Scientist: The target is a TetR family transcriptional regulator from Acetobacterium.

Target sequence: MEKEKPIQKRTIINRQKIITAAKKLFNTKGYYQTNTKEIAKLAGVSTGSFYNYFPDKLEVFREIINDHLLENSASLLDLINALNERPEQARESMIRYIHDGMDTAYKNLVMFQDYDSLVIAYPELGTTVNAVTNEIMAALHNFCTQSPHVKRRTANPLVMSQMTFFMVQGISIFISKLPDDIDKNEYEEQLAEIAYWYLFGD

Starting minibinder: SSSSIASILSSLYNRGEYYLFHFAIMLILEFFLDELSEEEKEEIRELLDETQEEISIVMSPDFIKEFYDWAREKLS

Co-folded model of the target and the binder:
């Protein structure tokens, strides 16, 4: 009855080893410079074993991007819930959200740059991004519409939601590309302060 | 005069800074629209027309369409 659980568990573990190895290589060498043999070697599996789990490196890349997108969506929904439930802690919640998001951006900058070129060649990569972005924007739009704490900077809460989204995403990417000798924490705090003020400031 | 705004926006787009490109456009159109000359408005309209297809491929097509519809309405 239970004899298949150990096999399924080993499959999950080995699959995760491949994902972890590929993520490291894609972010250090880039997608195009990484081959399946290198991924298998770093994962501690044979090249033949790699193909038991994934048909090629593009499918590994797709899964890593999709996992990241789902994690980002969950993080934003958690922030929105915190802003609704504990509005007196909104500043701290936004600072933490931006800091955690920036940590992720720093670790994955190369992969995100490769995604931009890959999605042109393989538009199917964009299916999850489109669905997640629509979900995120709907949640943010609803928050800007319904929250009694959000200031009305403009008559249209859709504009407020889009301004917030583009500001945070665009400035975060800018910060992520600053030279390593610059203290990025101050920029992160200022971004959080501007975003907080835009939504809630007097 | 107007070439400074279009040049800045074009630079952001050509560098692949798509989120900052959109943010800059929103900032201009939401807060500084009345300060734009008709020439500047037309330059922004042209830039919207030139960039939408590529950005829609790289980013979300539905979200980008919504943004571009909004921007064109502001400039109409």
């Amino acid at each position: 009855m239970e004899k298949e659980k150990p096999i399924q568990k080993r499959t999950i573990i080995n699959r995760q080893k491949i994902i972890t190895a590929a993520k490291k290589l894609f972010n250090t060498k880039g997608y195009y410079q990484t081959n399946t043999k290198e991924i298998a070697k770093l994962a501690g599996v044979s090249t033949g074993s790699f193909y038991n789990y994934f048909p090629d490196k593009l499918e590994v890349f797709r899964e890593i991007i999709n996992d990241h997108l789902l994690e980002n969506s969950a993080s934003l929904l958690d922030l929105i819930n915190a802003l609704n439930e504990r509005p007196e802690q909104a500043r701290e919640s936004m600072i933490r959200y931006i800091h955690d998001g920036m940590d992720t951006a720093y670790k994955n900058l190369v992969m995100f740059q490769d995604y931009d070129s890959l999605v042109i060649a393989y538009p199917e990569l964009g299916t999850t991004v489109n669905a997640v972005t629509n979900e995120i924007m709907a949640a943010l739009h609803n928050f800007c519409t319904q929250s009694p704490h959000v200031k009305r900077r403009t008559a249209n809460p859709l504009v407020m939601s889009q301004m917030t989204f583009f500001m945070v995403q665009g400035i975060s990417i800018f910060i992520s590309k600053l030279p390593d000798d610059i203290d990025k924490n101050e920029y992160e705090e200022q971004l959080a302060e501007i975003a907080y003020w835009y939504l809630f400031g007097d | 005069s107007s070439s400074s705004i279009a040049s800045i926006l074009s630079s952001l787009y050509n560098r692949g800074e798509y989120y900052l490109f959109h943010f800059a456009i929103m900032l201009i159109l939401e807060f500084f629209l009345d300060e734009l000359s008709e020439e500047e408005k037309e330059e922004i309209r042209e830039l919207l027309d030139e960039t939408q297809e590529e950005i829609s491929i790289v980013m979300s097509p539905d979200f980008i369409k919504e943004f571009y519809d909004w921007a064109r309405e502001k400039l109409s």

All structures and binding outcomes here are computed predictions, not measurements.

I'm tempted to drop the binder mutation H22→F. Would that mean missing a better binder?

Colleague: Yes, keep it; it is predicted to bind better. Position 22, in the binder's second helix, rests against target F166 with either side chain. Phenylalanine probably makes a better nonpolar partner for that ring than histidine does. Binder S60 also rearranges its hydrogen bonds, now reaching target N130 through its backbone and adding a bond to N134. This variant becomes the working design.

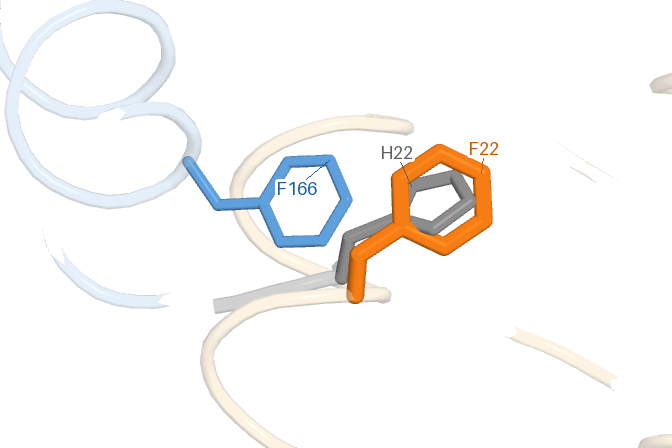
H22→F beside target F166, with the old side chain gray, the new one orange and the target blue. Here and below, any dashes link polar atoms that lie close in one sampled model; the text goes by what most predictions agree on, which may be fewer bonds.

Scientist: If we make S56→K and V58→I, do we lose affinity?

Colleague: No, predicted affinity rises, and both mutations carry forward. They lie in the third helix, where position 56 has no lasting contact with the target before or after. Binder V58 sits against target V119, whereas isoleucine only grazes it. These contacts don't explain the gain, and neither mutation can take the credit alone.

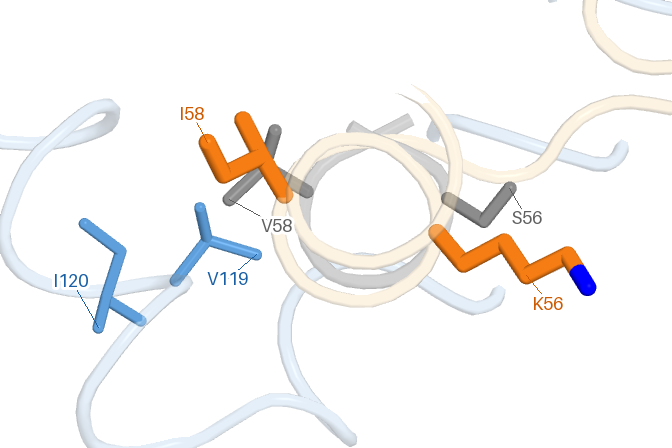
V58→I and S56→K, shown with target V119 and I120.

Scientist: Explain how L33→G with I64→L changes binding.

Colleague: The pair boosts predicted binding and joins the working design. Position 33, in the second helix, makes no stable target contact either way. In the fourth helix, I64 leans on target F166, while leucine hardly reaches it. The benefit has no evident source in these contacts.

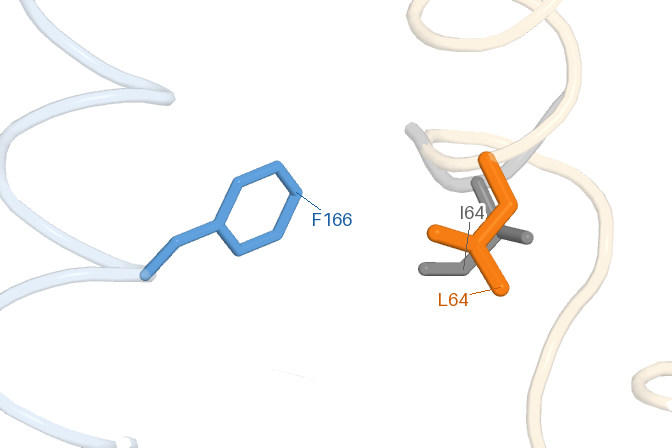
I64→L near target F166.

Scientist: Do I57→L and F63→A improve complementarity at the interface?

Colleague: No, modelled binding worsens sharply, so the working design stays as it is. Binder F63, in the fourth helix, nestles against target T133, M137 and F166 and has a backbone hydrogen bond to Q162. Alanine merely brushes N134, M137 and Q162, probably leaving a hollow where the ring was. In the third helix, position 57 trades its hold on target I120 for a faint touch of V119, and binder D62 loses its hydrogen bond to target N134. Either mutation could contribute.

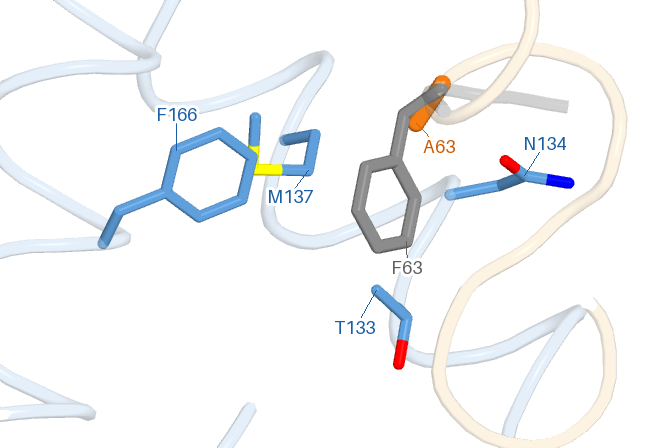
F63→A among target T133, N134, M137 and F166.

Scientist: Would skipping F23→L with L27→Q mean missing a better binder?

Colleague: No, drop them; predicted binding declines steeply. Both sit in the second helix. Binder F23 spans target M163, F166 and M167, and leucine keeps the methionines but loses F166. Binder L27 also covers M163, which glutamine scarcely meets, although binder E30 now lies against it. This greasy patch seems to prefer fuller nonpolar coverage.

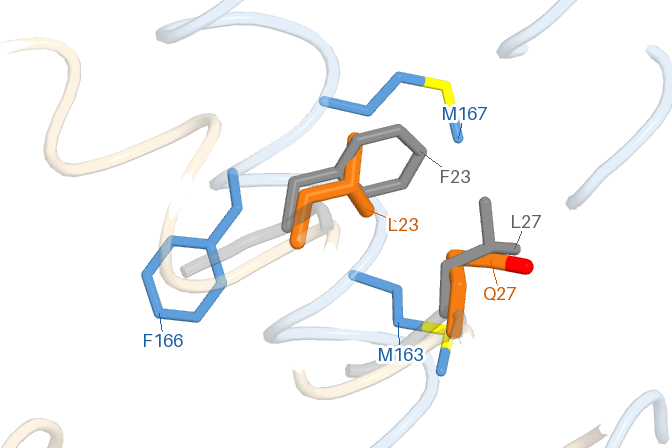
F23→L and L27→Q with target M163, F166 and M167.

Scientist: If we make E17→K and F23→N, does affinity suffer?

Colleague: Yes, predicted affinity falls a long way, and neither is kept. The variant can't be placed reliably on the target, so its contacts are unknown. In the working design, loop residue E17 forms a salt bridge with target K177, and F23 covers the patch around target M163. Reversing the charge and replacing the ring with a small polar amide plausibly undermine both interactions.

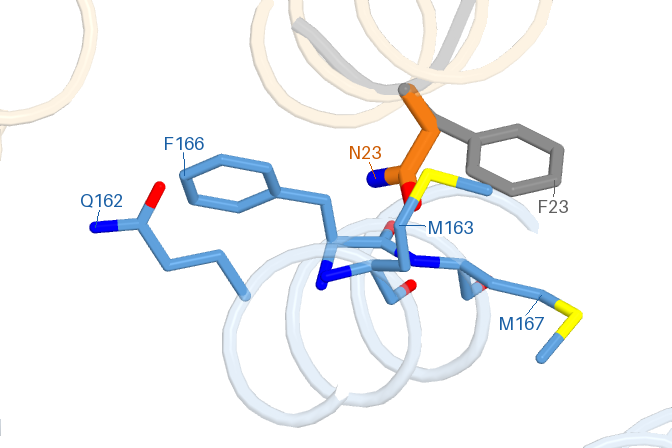
F23→N overlaid on the working design's pose, with target Q162, M163, F166 and M167.

Scientist: Briefly, how do F23→R and S60→N change binding?

Colleague: They severely erode predicted binding and are set aside. Again, no trustworthy bound arrangement emerges. Arginine would bring a charge to the nonpolar target residues M163, F166 and M167, which is likely costly. Binder S60 sits in a loop against target N130, with a backbone hydrogen bond to it, and asparagine might disturb that fit.

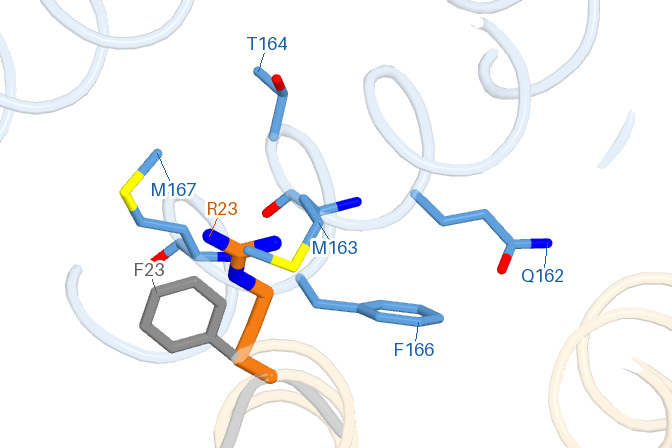
F23→R superimposed on the working design's pose, near target Q162, M163, T164, F166 and M167.

Scientist: Do D62→H and F63→I make for a better fit?

Colleague: No, computed binding is much worse, so we retain D62 and F63. In the fourth helix, D62 hydrogen-bonds to target N134, which histidine only skims. Isoleucine at 63 still meets target T133, M137 and F166, but the backbone hydrogen bond to Q162 goes, while binder E66 gains a bond to that residue. The lost bonds may matter, as may exchanging a flat ring for a branched chain.

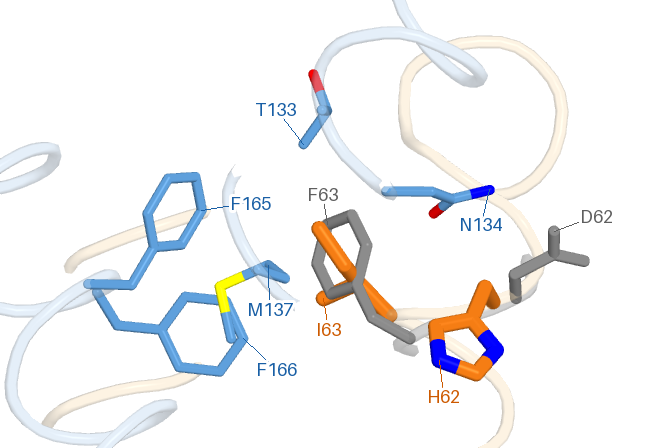
F63→I and D62→H with target T133, N134, M137, F165 and F166.

Scientist: Suppose I leave L20→F with L27→I off the panel. Am I missing a better binder?

Colleague: No, leave it off; predicted binding drops heavily. Binder L20, in the second helix, lies against target G170 and I171, and phenylalanine extends to F174 too. Position 27 still meets target M163, and binder S60 and the F63 backbone gain hydrogen bonds to target N134. However, binder F23 loses target F166. The new side chains may shift the helix enough to spoil that central contact.

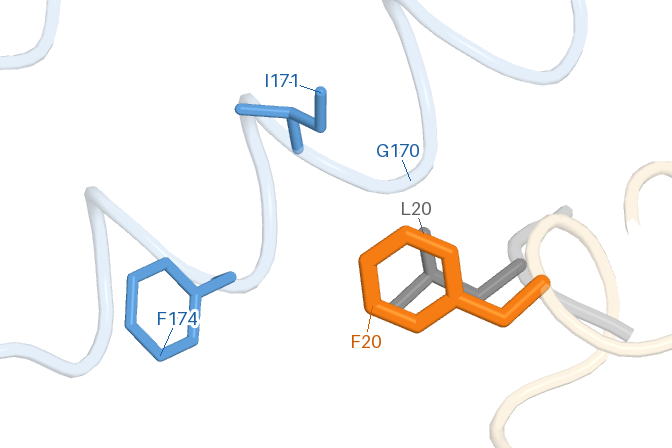
L20→F beside target G170, I171 and F174.

Scientist: If we make E66→K, do we lose affinity?

Colleague: Yes, predicted affinity falls, so E66 stays. Either side chain at this fourth-helix position rests on target L158. Elsewhere, binder D62 loses its hydrogen bond to target N134, binder S60 swaps its backbone bond to target N130 for a side-chain one, and binder L64 settles against target F166. The charge reversal may act indirectly, by unsettling those polar contacts.

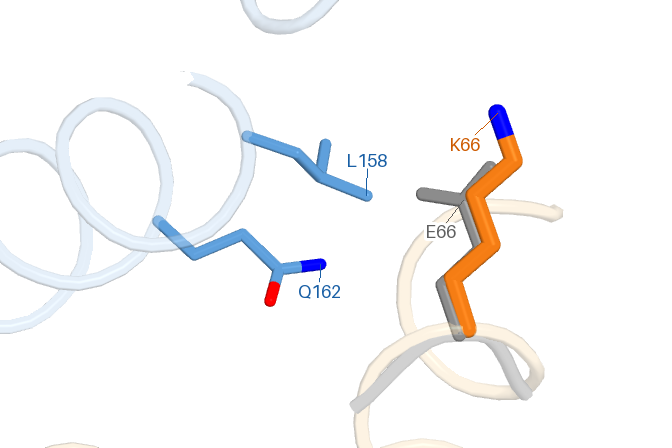
E66→K with target L158 and Q162.

Scientist: In short, what do E17→K and I57→H do to binding?

Colleague: They are predicted to weaken it greatly, and the working design is unchanged. Lysine at 17 gives up the salt bridge to target K177 and finds no steady partner, as like charges would suggest. Histidine at 57 only glances off target V119 and I120, whereas isoleucine fits against I120. Both losses look harmful, but their shares can't be separated.

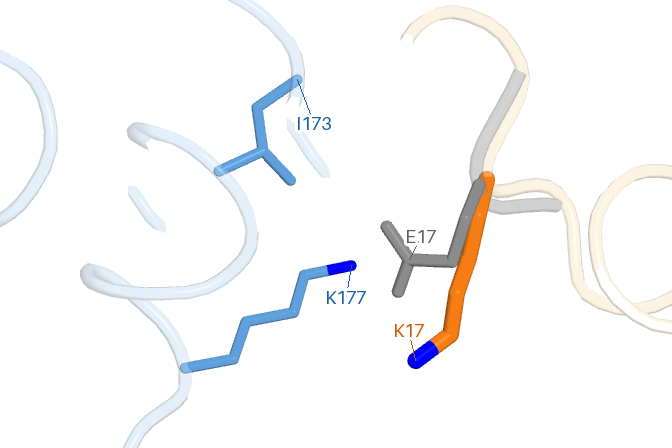
E17→K near target I173 and K177.

Scientist: Does F22→W with M59→Y improve complementarity?

Colleague: No, modelled binding worsens, so neither carries forward. Tryptophan at 22 keeps the contact with target F166. Binder M59, in a loop, lightly touches target N130, and tyrosine has no consistent contact. The larger rings find no new partners, though the contacts leave the cause of the decline unclear.

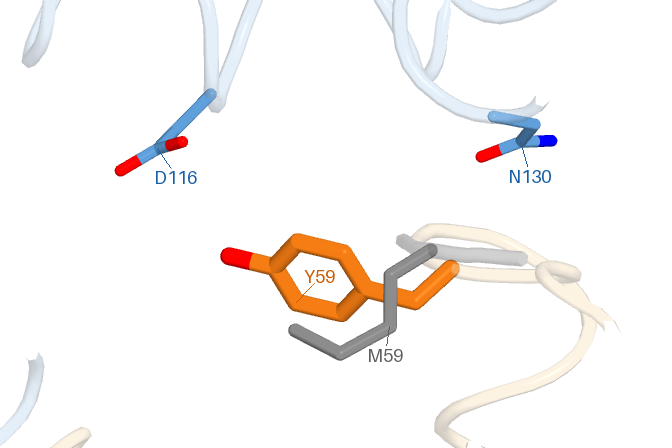
M59→Y with target D116 and N130.

Scientist: I'm tempted to pass over L27→K with F31→L. Would I miss a better binder?

Colleague: No, pass over it; binding is expected to be far weaker. Lysine at 27 still lies along target M163, but it brings a charge to a nonpolar surface. Further along the second helix, binder F31 brushes target R153, M163 and Y198, and leucine holds on to none of them. Binder L20 also loses target I171. The charge and the thinner coverage could each play a part.

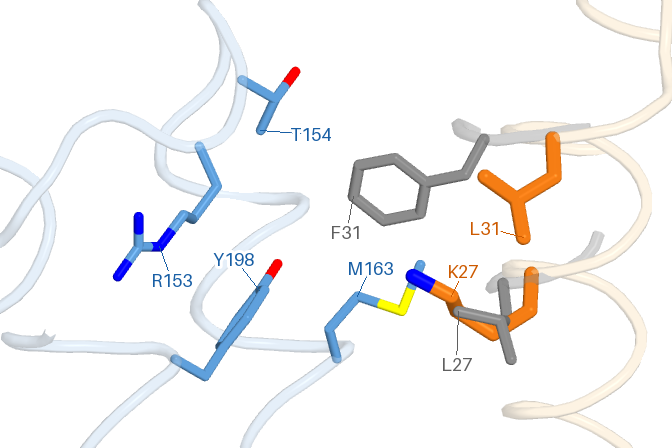
L27→K and F31→L with target R153, T154, M163 and Y198.

Scientist: If we make F23→I and S60→N, do we lose affinity?

Colleague: Yes, predicted affinity plunges, so F23 and S60 remain. Isoleucine still reaches target M163, F166 and M167, and binder Y19 gains contact with target G170. Asparagine at 60 loses the backbone hydrogen bond to target N130 and most of the contact with it. That loss could be responsible, or isoleucine may fill the patch less well than a ring despite having the same neighbours.

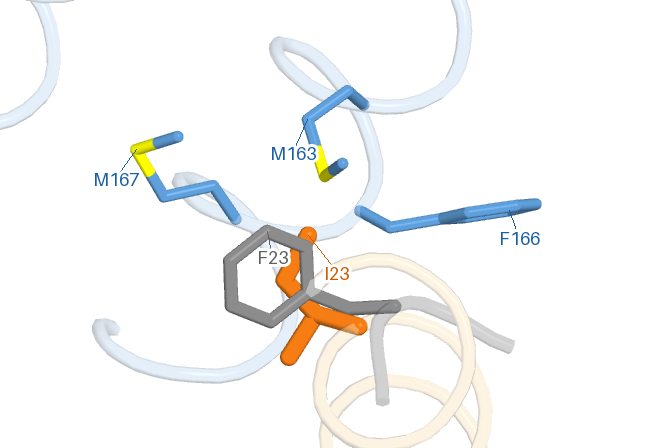
F23→I with target M163, F166 and M167.

Scientist: How does D62→Y change binding?

Colleague: It erodes predicted binding and isn't kept. Tyrosine rests against target N134 as aspartate does, but without the hydrogen bond. Histidine also fails to make that bond, which suggests that the small carboxylate suits the target's amide better than a ring does.

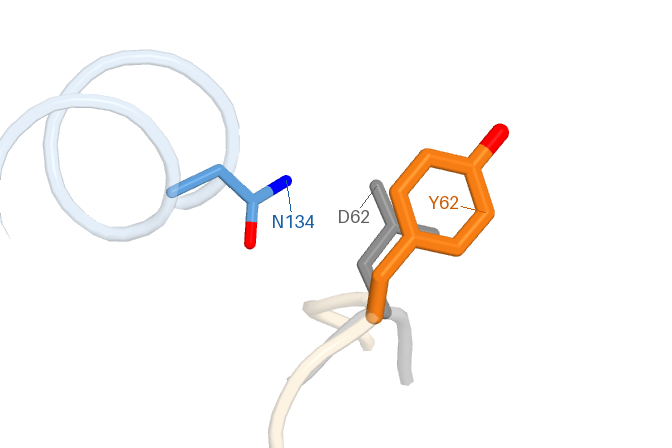
D62→Y beside target N134.

Scientist: Do F22→Y and I57→Y improve the fit to the target?

Colleague: No, modelled binding is much worse, and neither is adopted. Tyrosine at 22 still meets target F166, though its hydroxyl may be unwelcome in those nonpolar surroundings. Tyrosine at 57 loses target I120 and only grazes V119. Leucine and histidine also loosen the hold on I120, so isoleucine's shape may matter, but each replacement comes paired with another mutation.

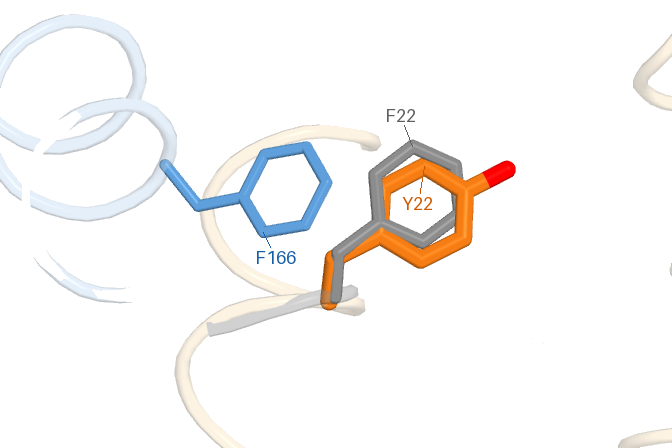
F22→Y beside target F166.

Scientist: Which design comes out best overall?

Colleague: The working design with H22→F, L33→G, S56→K, V58→I and I64→L. It is predicted to bind far better than the starting minibinder, and its interface is modelled with confidence.

Final sequence: SSSSIASILSSLYNRGEYYLFFFAIMLILEFFGDELSEEEKEEIRELLDETQEEIKIIMSPDFLKEFYDWAREKLS

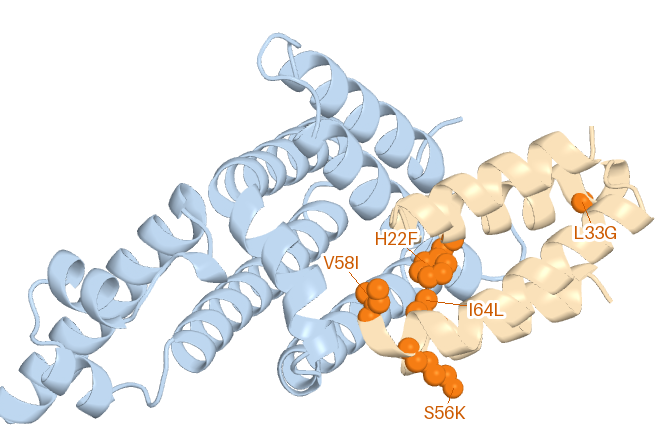
The final complex, with the target pale blue, the binder pale orange and the side chains that differ from the start as orange spheres.

Scientist: What does this target want from a binder?

Colleague: The predictions favor close nonpolar coverage of target F166 and its helical neighbours. The binder's second helix supplies Y19, L20, F22, F23, M26 and L27, and its fourth supplies F63, F67 and W70. Phenylalanine at 22 is the one gain traceable to a single mutation. The predictions also favor phenylalanine at 23 and 63, leucine at 20 and 27, and isoleucine at 57 against target I120, though that evidence comes from paired mutations.

Around this core, they favor glutamate at 17 facing target K177, serine at 60 beside target N130, aspartate at 62 bonding to target N134, and glutamate over lysine at 66. They argue against reversing the charges at 17 and 66, putting a ring at 62, removing the rings at 23 or 63, or placing polar or charged side chains at 23 or 27. Extra bulk is no sure help either, since variants with larger side chains than the final design has at 20, 22 or 57 are all predicted to bind less well.